# Nanobody mutations against ribosomal protein mL53

A tryptophan, set in a loop just after a proline, was the most distinctive residue of this site on large ribosomal subunit protein mL53 from Aspidochirotida. The site also took in hydrophobic strand residues and a helical stretch bearing phenylalanine and arginine. The binder was a 113-residue nanobody. Every structure and binding effect described here was computed, not measured.

Target sequence: MAKRAFEQVSLQFVKQIRLQFCPWEKSAKETRSFFSIIATNKVRETNPNCKFKTEVKHDGSTPQVLIEFDDGKKLLFKSEHLMCKEMVQKFTAIQQQKVAGAVNGGP

Starting binder: EVQLVESGGGVVQPGGSLRLSCVASRITLRGRFMAWYRQTPGNQRDWLATIISDDLTSYADSVKGRFTVSRDNAKNTVYLQMNSLRPEDTALYYCRDLDDHYWGQGTLVTVSS

The two are predicted to dock like this:
């Protein structure tokens, strides 16, 4: 089960991704890197209907990435909890569970 | 050492346009959060615009609709296109890497008649 870290990311079943960040915050590199990967044109092409939104804060808050799936479930990432690679792995595992559920639930 | 070098500043009349460049060495800008700031004498730096990933952008209200941030990954360069310039846009303009927090030295823009 070898995934190249960033070439297999898919946004199938993802409704919206929202980034909240403060341009003065200095500590939360991993969440920004994660967002940069999922927001590439290559990844966005996997689901052109997925909406990307940004909210800029001025209060020093750490960045957050909120992912809402088509079924209404939400996944929240913050930098202090995971490395970028772990965020990609966690997102991909959850996204693939939705793919598997669609196939298995299909009749 | 990492360097960010801004260029393209100069003197322009109100209503004019300038394009600033920020060239990076010893880091690759692809995929990074890059931002532009400016500073007027006696004031703190103000955030103006951020470019994220390939082309997702955010702007401060004061420049929205007049300034456009863009990136050329092949040239390792970030740009700030400034249109409809006003005297209050006179400032020292800085490029910044938000991932590792590098700053450039700044490029001066003067808007006067």
């Amino acid at each position: 089960m070898a995934k190249r870290a960033f070439e297999q990311v898919s946004l199938q079943f993802v409704k919206q991704i929202r980034l909240q960040f403060c341009p003065w915050e200095k500590s939360a590199k991993e969440t920004r890197s994660f967002f940069s990967i999922i927001a590439t044109n290559k990844v966005r092409e996997t689901n052109p209907n997925c909406k990307f939104k940004t909210e800029v804060k001025h209060d020093g808050s750490t960045p957050q990435v909120l992912i809402e799936f088509d079924d209404g479930k939400k996944l929240l990432f913050k930098s202090e909890h995971l490395m970028c690679k772990e965020m990609v792995q966690k997102f991909t595992a959850i996204q693939q569970q939705k793919v598997a559920g669609a196939v298995n639930g299909g009749p | 050492e990492v360097q960010l070098v801004e260029s393209g500043g100069g003197v322009v009349q109100p209503g004019g346009s300038l394009r600033l460049s920020c060239v990076a060495s010893r880091i690759t800008l692809r995929g990074r959060f890059m931002a532009w700031y400016r500073q007027t004498p006696g004031n703190q730096r103000d955030w103006l615009a951020t470019i994220i990933s390939d082309d997702l952008t955010s702007y401060a209200d004061s420049v929205k609709g007049r300034f456009t941030v863009s990136r050329d990954n092949a040239k390792n360069t970030v740009y700030l296109q400034m249109n409809s310039l006003r005297p209050e846009d006179t400032a020292l303009y800085y490029c910044r890497d938000l991932d590792d927090h590098y700053w450039g030295q700044g490029t001066l823009v003067t808007v006067s008649s």

Numbering ran sequentially along each chain, without an antibody scheme. Each mutant was made from and compared with the best design so far, called the parent sequence.

## D to T at position 99, D to E at position 100

The predicted binding verdict on D to T at position 99 with D to E at position 100 was much worse. In the parent sequence, these CDR3 aspartates formed salt bridges with target R32 and K29, respectively. The mutant had no reliable pose, so its contacts could not be read, and both mutations were dropped.

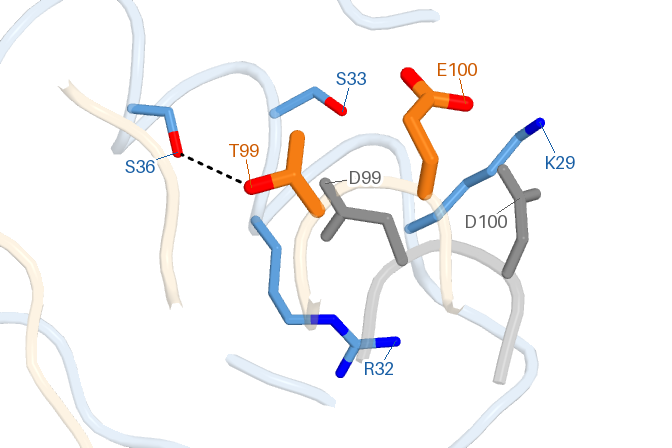
D to T at position 99 and D to E at position 100 near target K29 and R32, with old side chains gray, new ones orange and target residues blue. These views use one predicted model apiece and draw its polar contacts as dashes; the text follows the consensus of the predictions, so the two can differ.

## G to R at position 31, F to Y at position 33

With G to R at position 31 and F to Y at position 33, both in CDR1, the binder was predicted to bind more weakly. The glycine backbone had hydrogen-bonded to target S36, whereas arginine found no lasting partner. Tyrosine still lay against target L19 and R32 and bonded to the R32 backbone, but left F35. Binder S53 also lost its bond to the target S36 backbone. Neither mutation was kept.

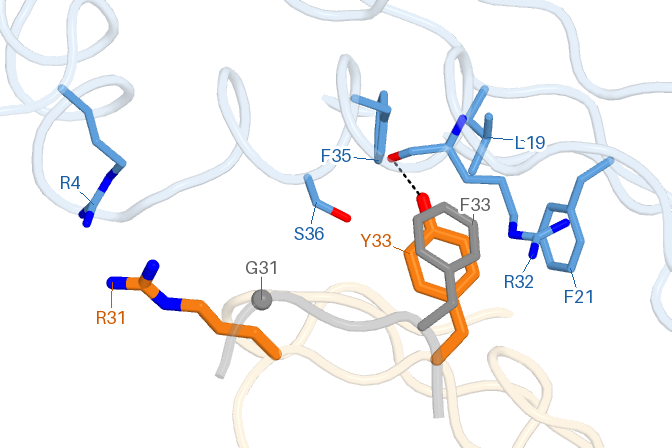
G to R at position 31 and F to Y at position 33 with target L19, R32, F35 and S36.

## S to A at position 53

With S to A at position 53 in place, predicted binding was stronger. This CDR2 serine had hydrogen-bonded to the backbone of target S36, A39 and T40, while alanine simply rested against A39. Lost contacts could not explain the gain, although burying a hydroxyl may have cost more than its bonds repaid. This mutant became the parent sequence.

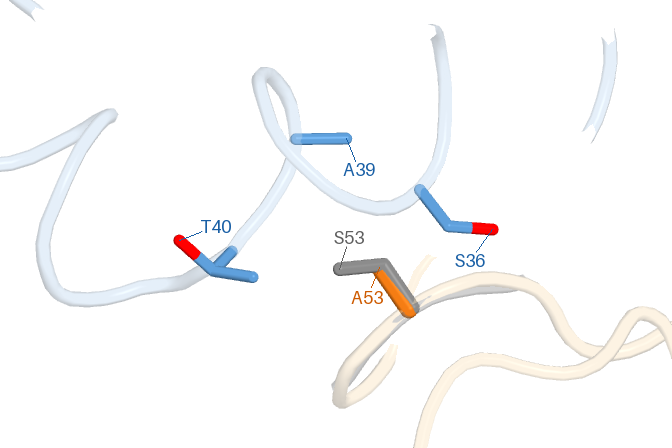
S to A at position 53 beside target S36, A39 and T40.

## F to W at position 33

The predicted outcome of F to W at position 33 was no real change in binding. The larger ring retained contact with target L19, R32 and F35, reached F21, and added hydrogen bonds to S36 and the R32 backbone. The richer contacts brought no evident benefit, and the parent sequence stood.

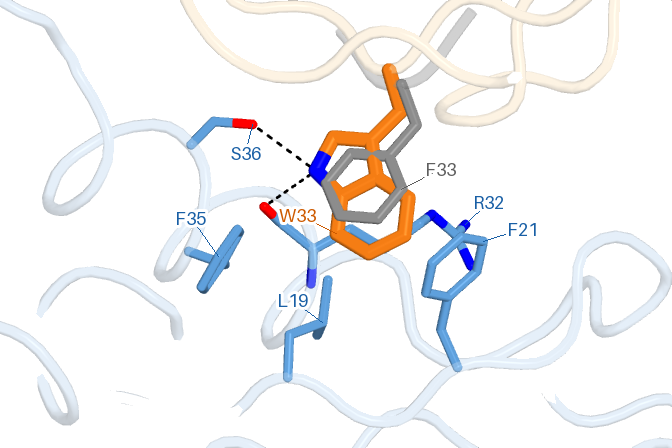
F to W at position 33 among target L19, F21, R32, F35 and S36.

## A to H at position 53, D to T at position 99

A to H at position 53 with D to T at position 99 appeared to leave predicted affinity lower. Histidine spread across target S36, A39 and T40, bonding to the S36 backbone, but neighboring binder D54 lost hold of target N41. Threonine only grazed target R32, where aspartate had made a salt bridge. Crowding or lost charge could have been responsible, and both mutations were discarded.

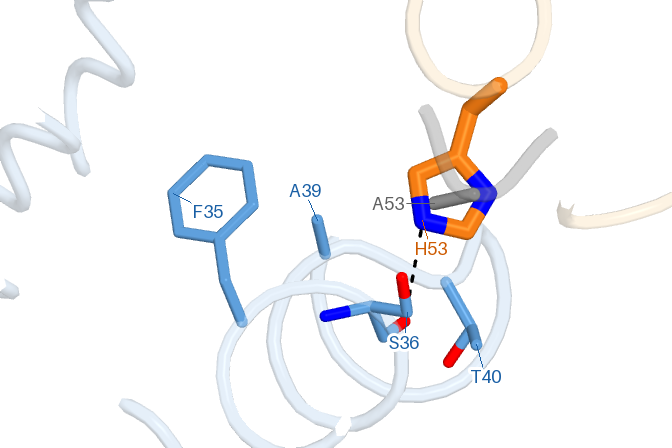
A to H at position 53 with target F35, S36, A39 and T40.

## F to W at position 33, D to N at position 54, R to Y at position 96

When F to W at position 33, D to N at position 54 and R to Y at position 96 were combined, binding was expected to be comparable. Tryptophan again reached target F21 and S36. In CDR2, asparagine bonded to target N41 and the A39 backbone, replacing aspartate's bond to the N41 backbone. In CDR3, arginine's bond to the target P23 backbone gave way to tyrosine packing against W24. Gains and losses may have cancelled, and none was kept.

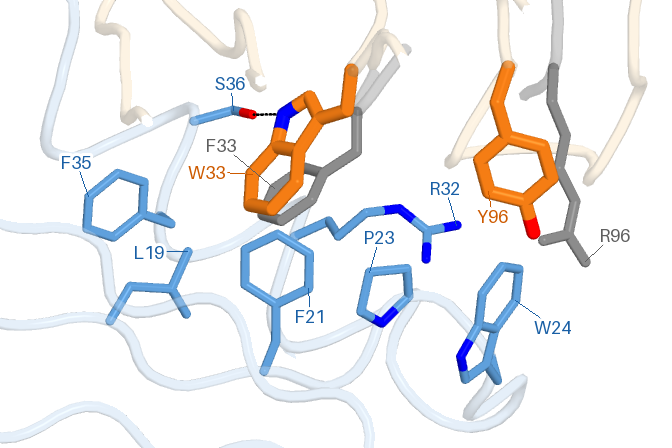
F to W at position 33 and R to Y at position 96 with target F21, P23, W24 and F35.

## D to N at position 54

For D to N at position 54 alone, the computed verdict was worse binding. Aspartate had touched target N41 and bonded to its backbone, but asparagine held no consistent contact. Binder I52 and A53 also came away from target F21 and A39, suggesting that CDR2 had loosened. Aspartate stayed.

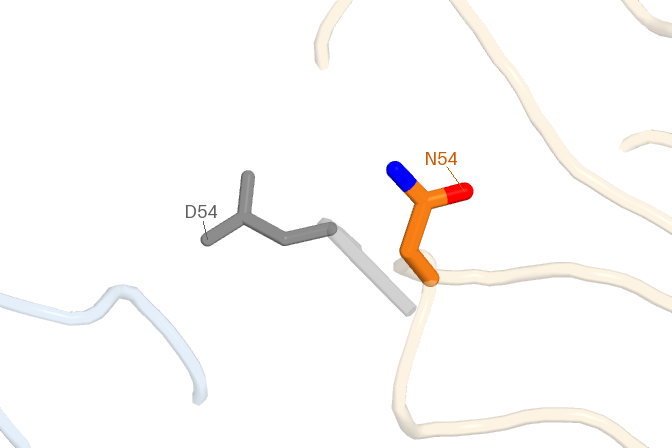
D to N at position 54, with the old binder overlaid on the new pose and no target residue near enough to draw.

## I to V at position 52, A to V at position 53, D to L at position 99

Carrying I to V at position 52, A to V at position 53 and D to L at position 99, the binder was modelled as binding more weakly. The shortened residue 52 kept target F35 but lost F21, while residue 53 still touched A39. Leucine lay against target K29, R32 and S33 but could not replace the salt bridge to R32. No single mutation could be blamed, and the set was dropped.

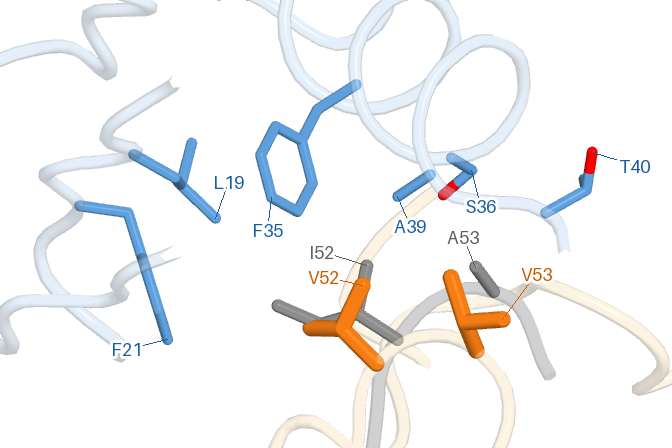
I to V at position 52 and A to V at position 53 near target F21, F35 and A39.

## S to G at position 58

With S to G at position 58, predicted binding was weaker. This CDR2 serine had hydrogen-bonded to T54 on a target strand. Glycine, lacking a side chain, made no stable contact and may also have made the backbone more flexible. Serine was retained.

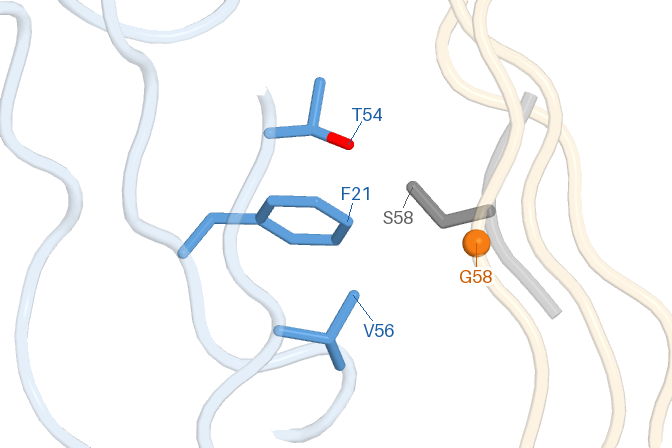
S to G at position 58 near target F21, T54 and V56.

## A to P at position 53

The computed outcome of A to P at position 53 was a loss of binding. Proline touched target S36 instead of A39. Its ring restricts the backbone and removes an amide hydrogen, which may have suited this loop poorly. It was not kept.

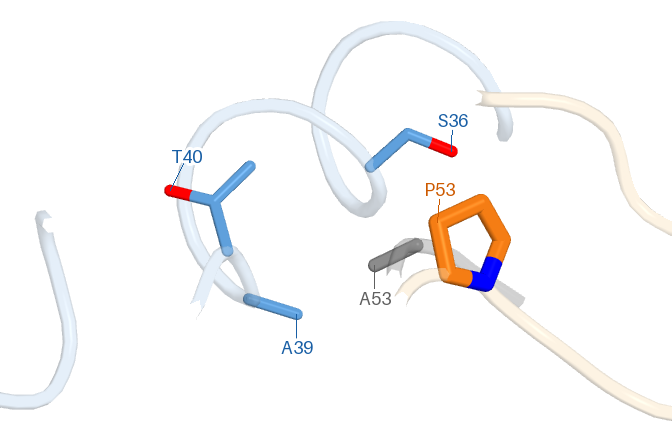
A to P at position 53 beside target S36, A39 and T40.

## A to V at position 53, R to Y at position 96

A to V at position 53 with R to Y at position 96 seemed to leave predicted affinity higher. Where alanine had touched only target A39, valine also met F35, S36 and T40. Tyrosine exchanged arginine's bond to the target P23 backbone for packing against W24, and binder framework Y37 moved its hydrogen bond from P23 to target H58.

Broader nonpolar contact plausibly helped, though neither mutation was tested alone and each had appeared in a mutant that made no gain. Both entered the parent sequence.

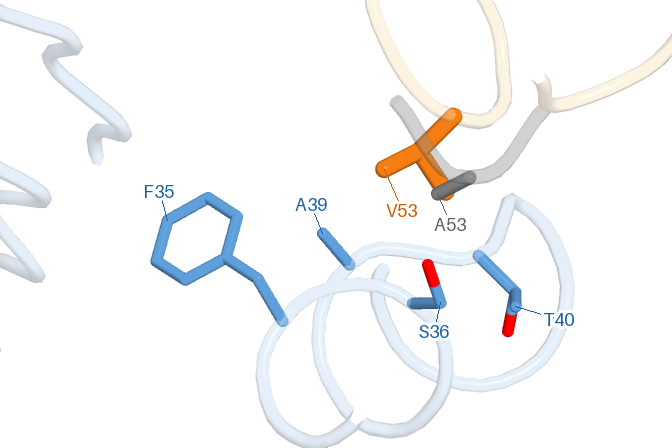
A to V at position 53 against target F35, S36, A39 and T40.

## D to N at position 54 alongside V53 and Y96

When D to N at position 54 was made in this parent sequence, binding was expected to be far poorer. Asparagine still touched target T40 and N41, but bonds to the N41 backbone and R44 gave way to bonds with the A39 backbone and N41 itself. This rearrangement hardly explained so large a drop; losing negative charge near target R44 may have mattered. Aspartate remained.

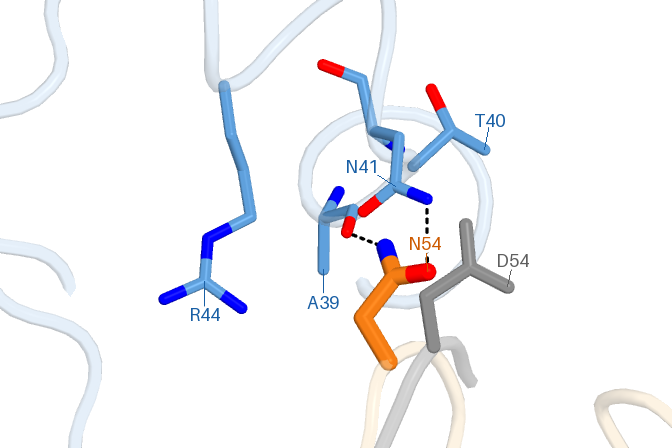
D to N at position 54 with target A39, T40, N41 and R44.

## F to W at position 33, D to N at position 54

The predicted verdict on F to W at position 33 with D to N at position 54 was much worse binding. Tryptophan added contacts with target F35 and S36, while asparagine bonded to the A39 backbone and lost N41. Asparagine was the likelier cause, having produced a large drop alone. Neither was adopted.

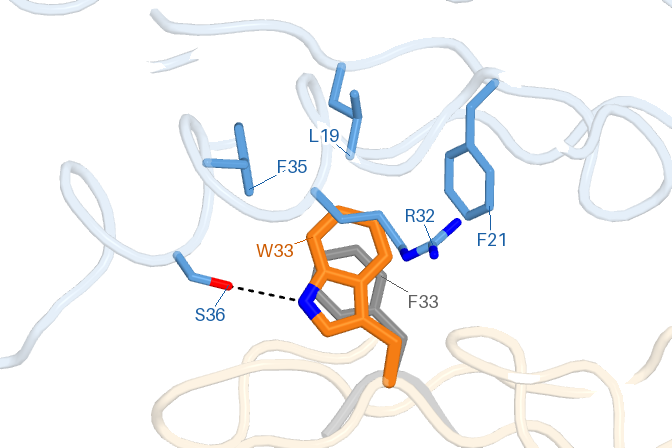
F to W at position 33 with target L19, F21, R32, F35 and S36.

## S to A at position 58

Given S to A at position 58, the binder was predicted to bind more weakly. In this parent sequence serine only packed against target T54, as did alanine. Elsewhere, binder D55 gained a salt bridge to target R44, binder D54 lost its backbone bond to R44, and binder T50 left target V56. These shifts offered no clear explanation, and serine stayed.

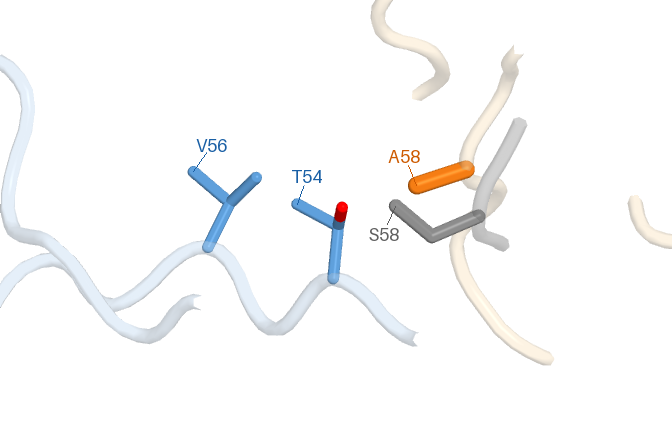
S to A at position 58 near target T54 and V56.

## D to Y at position 99

With D to Y at position 99 in place, modelled binding was far weaker. Tyrosine hydrogen-bonded to target S36 in place of the salt bridge to R32, and binder Y96 came off target W24. This single mutation supported the inference that R32 needed an acidic partner. Aspartate was kept.

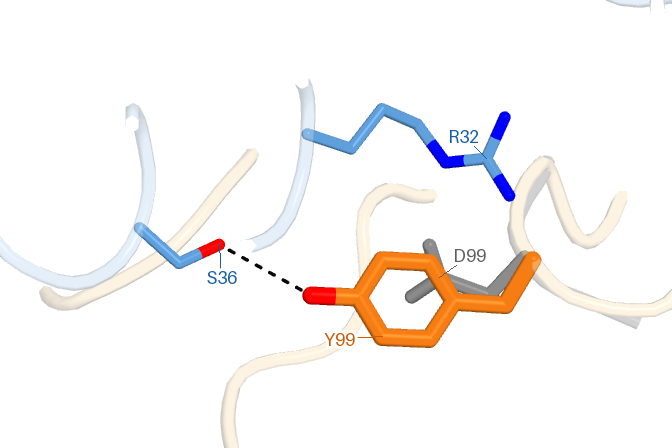
D to Y at position 99 near target R32 and S36.

## F to W at position 33, L to I at positions 56 and 98

The predicted outcome of F to W at position 33 with L to I at positions 56 and 98 was a gain in binding. Tryptophan added target F35 and a hydrogen bond to S36. In CDR2, residue 56 kept target R44 and traded F52 for F35; in CDR3, residue 98 kept target P23 and gained F21. Binder Y37 and Y96 gained hydrogen bonds to target W24 and the P23 backbone, respectively. A closer fit around the target's phenylalanines may have helped, but the credit could not be divided. All were carried forward.

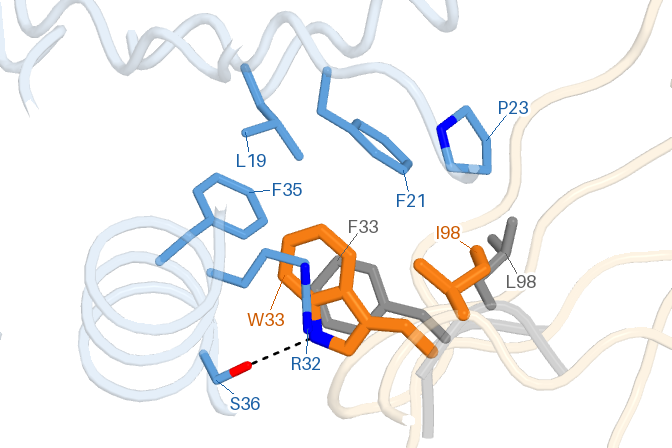
F to W at position 33 and L to I at position 98 with target F21, P23, F35 and S36.

## The resulting binder

That last mutant was the best overall, with a confidently modelled interface and predicted binding far stronger than at the start. It carried W33, V53, I56, Y96 and I98.

Final binder: EVQLVESGGGVVQPGGSLRLSCVASRITLRGRWMAWYRQTPGNQRDWLATIIVDDITSYADSVKGRFTVSRDNAKNTVYLQMNSLRPEDTALYYCYDIDDHYWGQGTLVTVSS

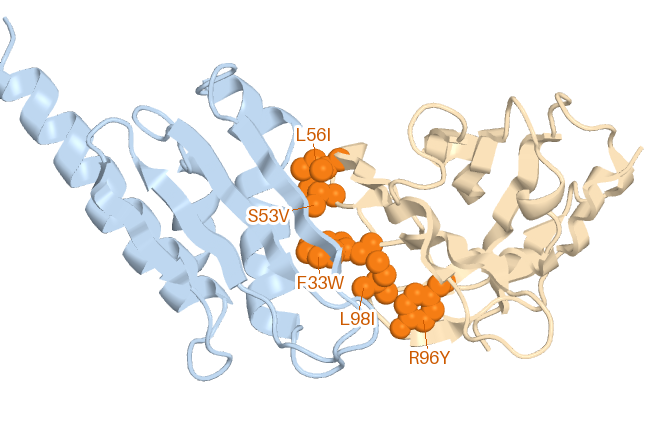
The whole final complex, with the target pale blue, the binder pale orange and side chains that differ from the start as orange spheres.

## What the predictions favored

The predictions favored nonpolar coverage of target L19, F21, P23 and F35, supplied by an aromatic residue at binder position 33 and branched side chains at 52, 56 and 98. Tryptophan at 33 was neutral alone and part of a gain only alongside the new isoleucines. Binder position 53 suited a compact nonpolar residue against the target helix at A39. Binder Y37 and Y96 met target W24, while framework W47 covered target V56 and H58.

Around this core, the models preferred aspartate at binder position 99 for target R32, aspartate at 54 beside target N41, and serine at 58 near target T54. They argued against removing either charge, shrinking residue 58 or placing proline at 53. Extra contacts alone were no assurance of better predicted binding.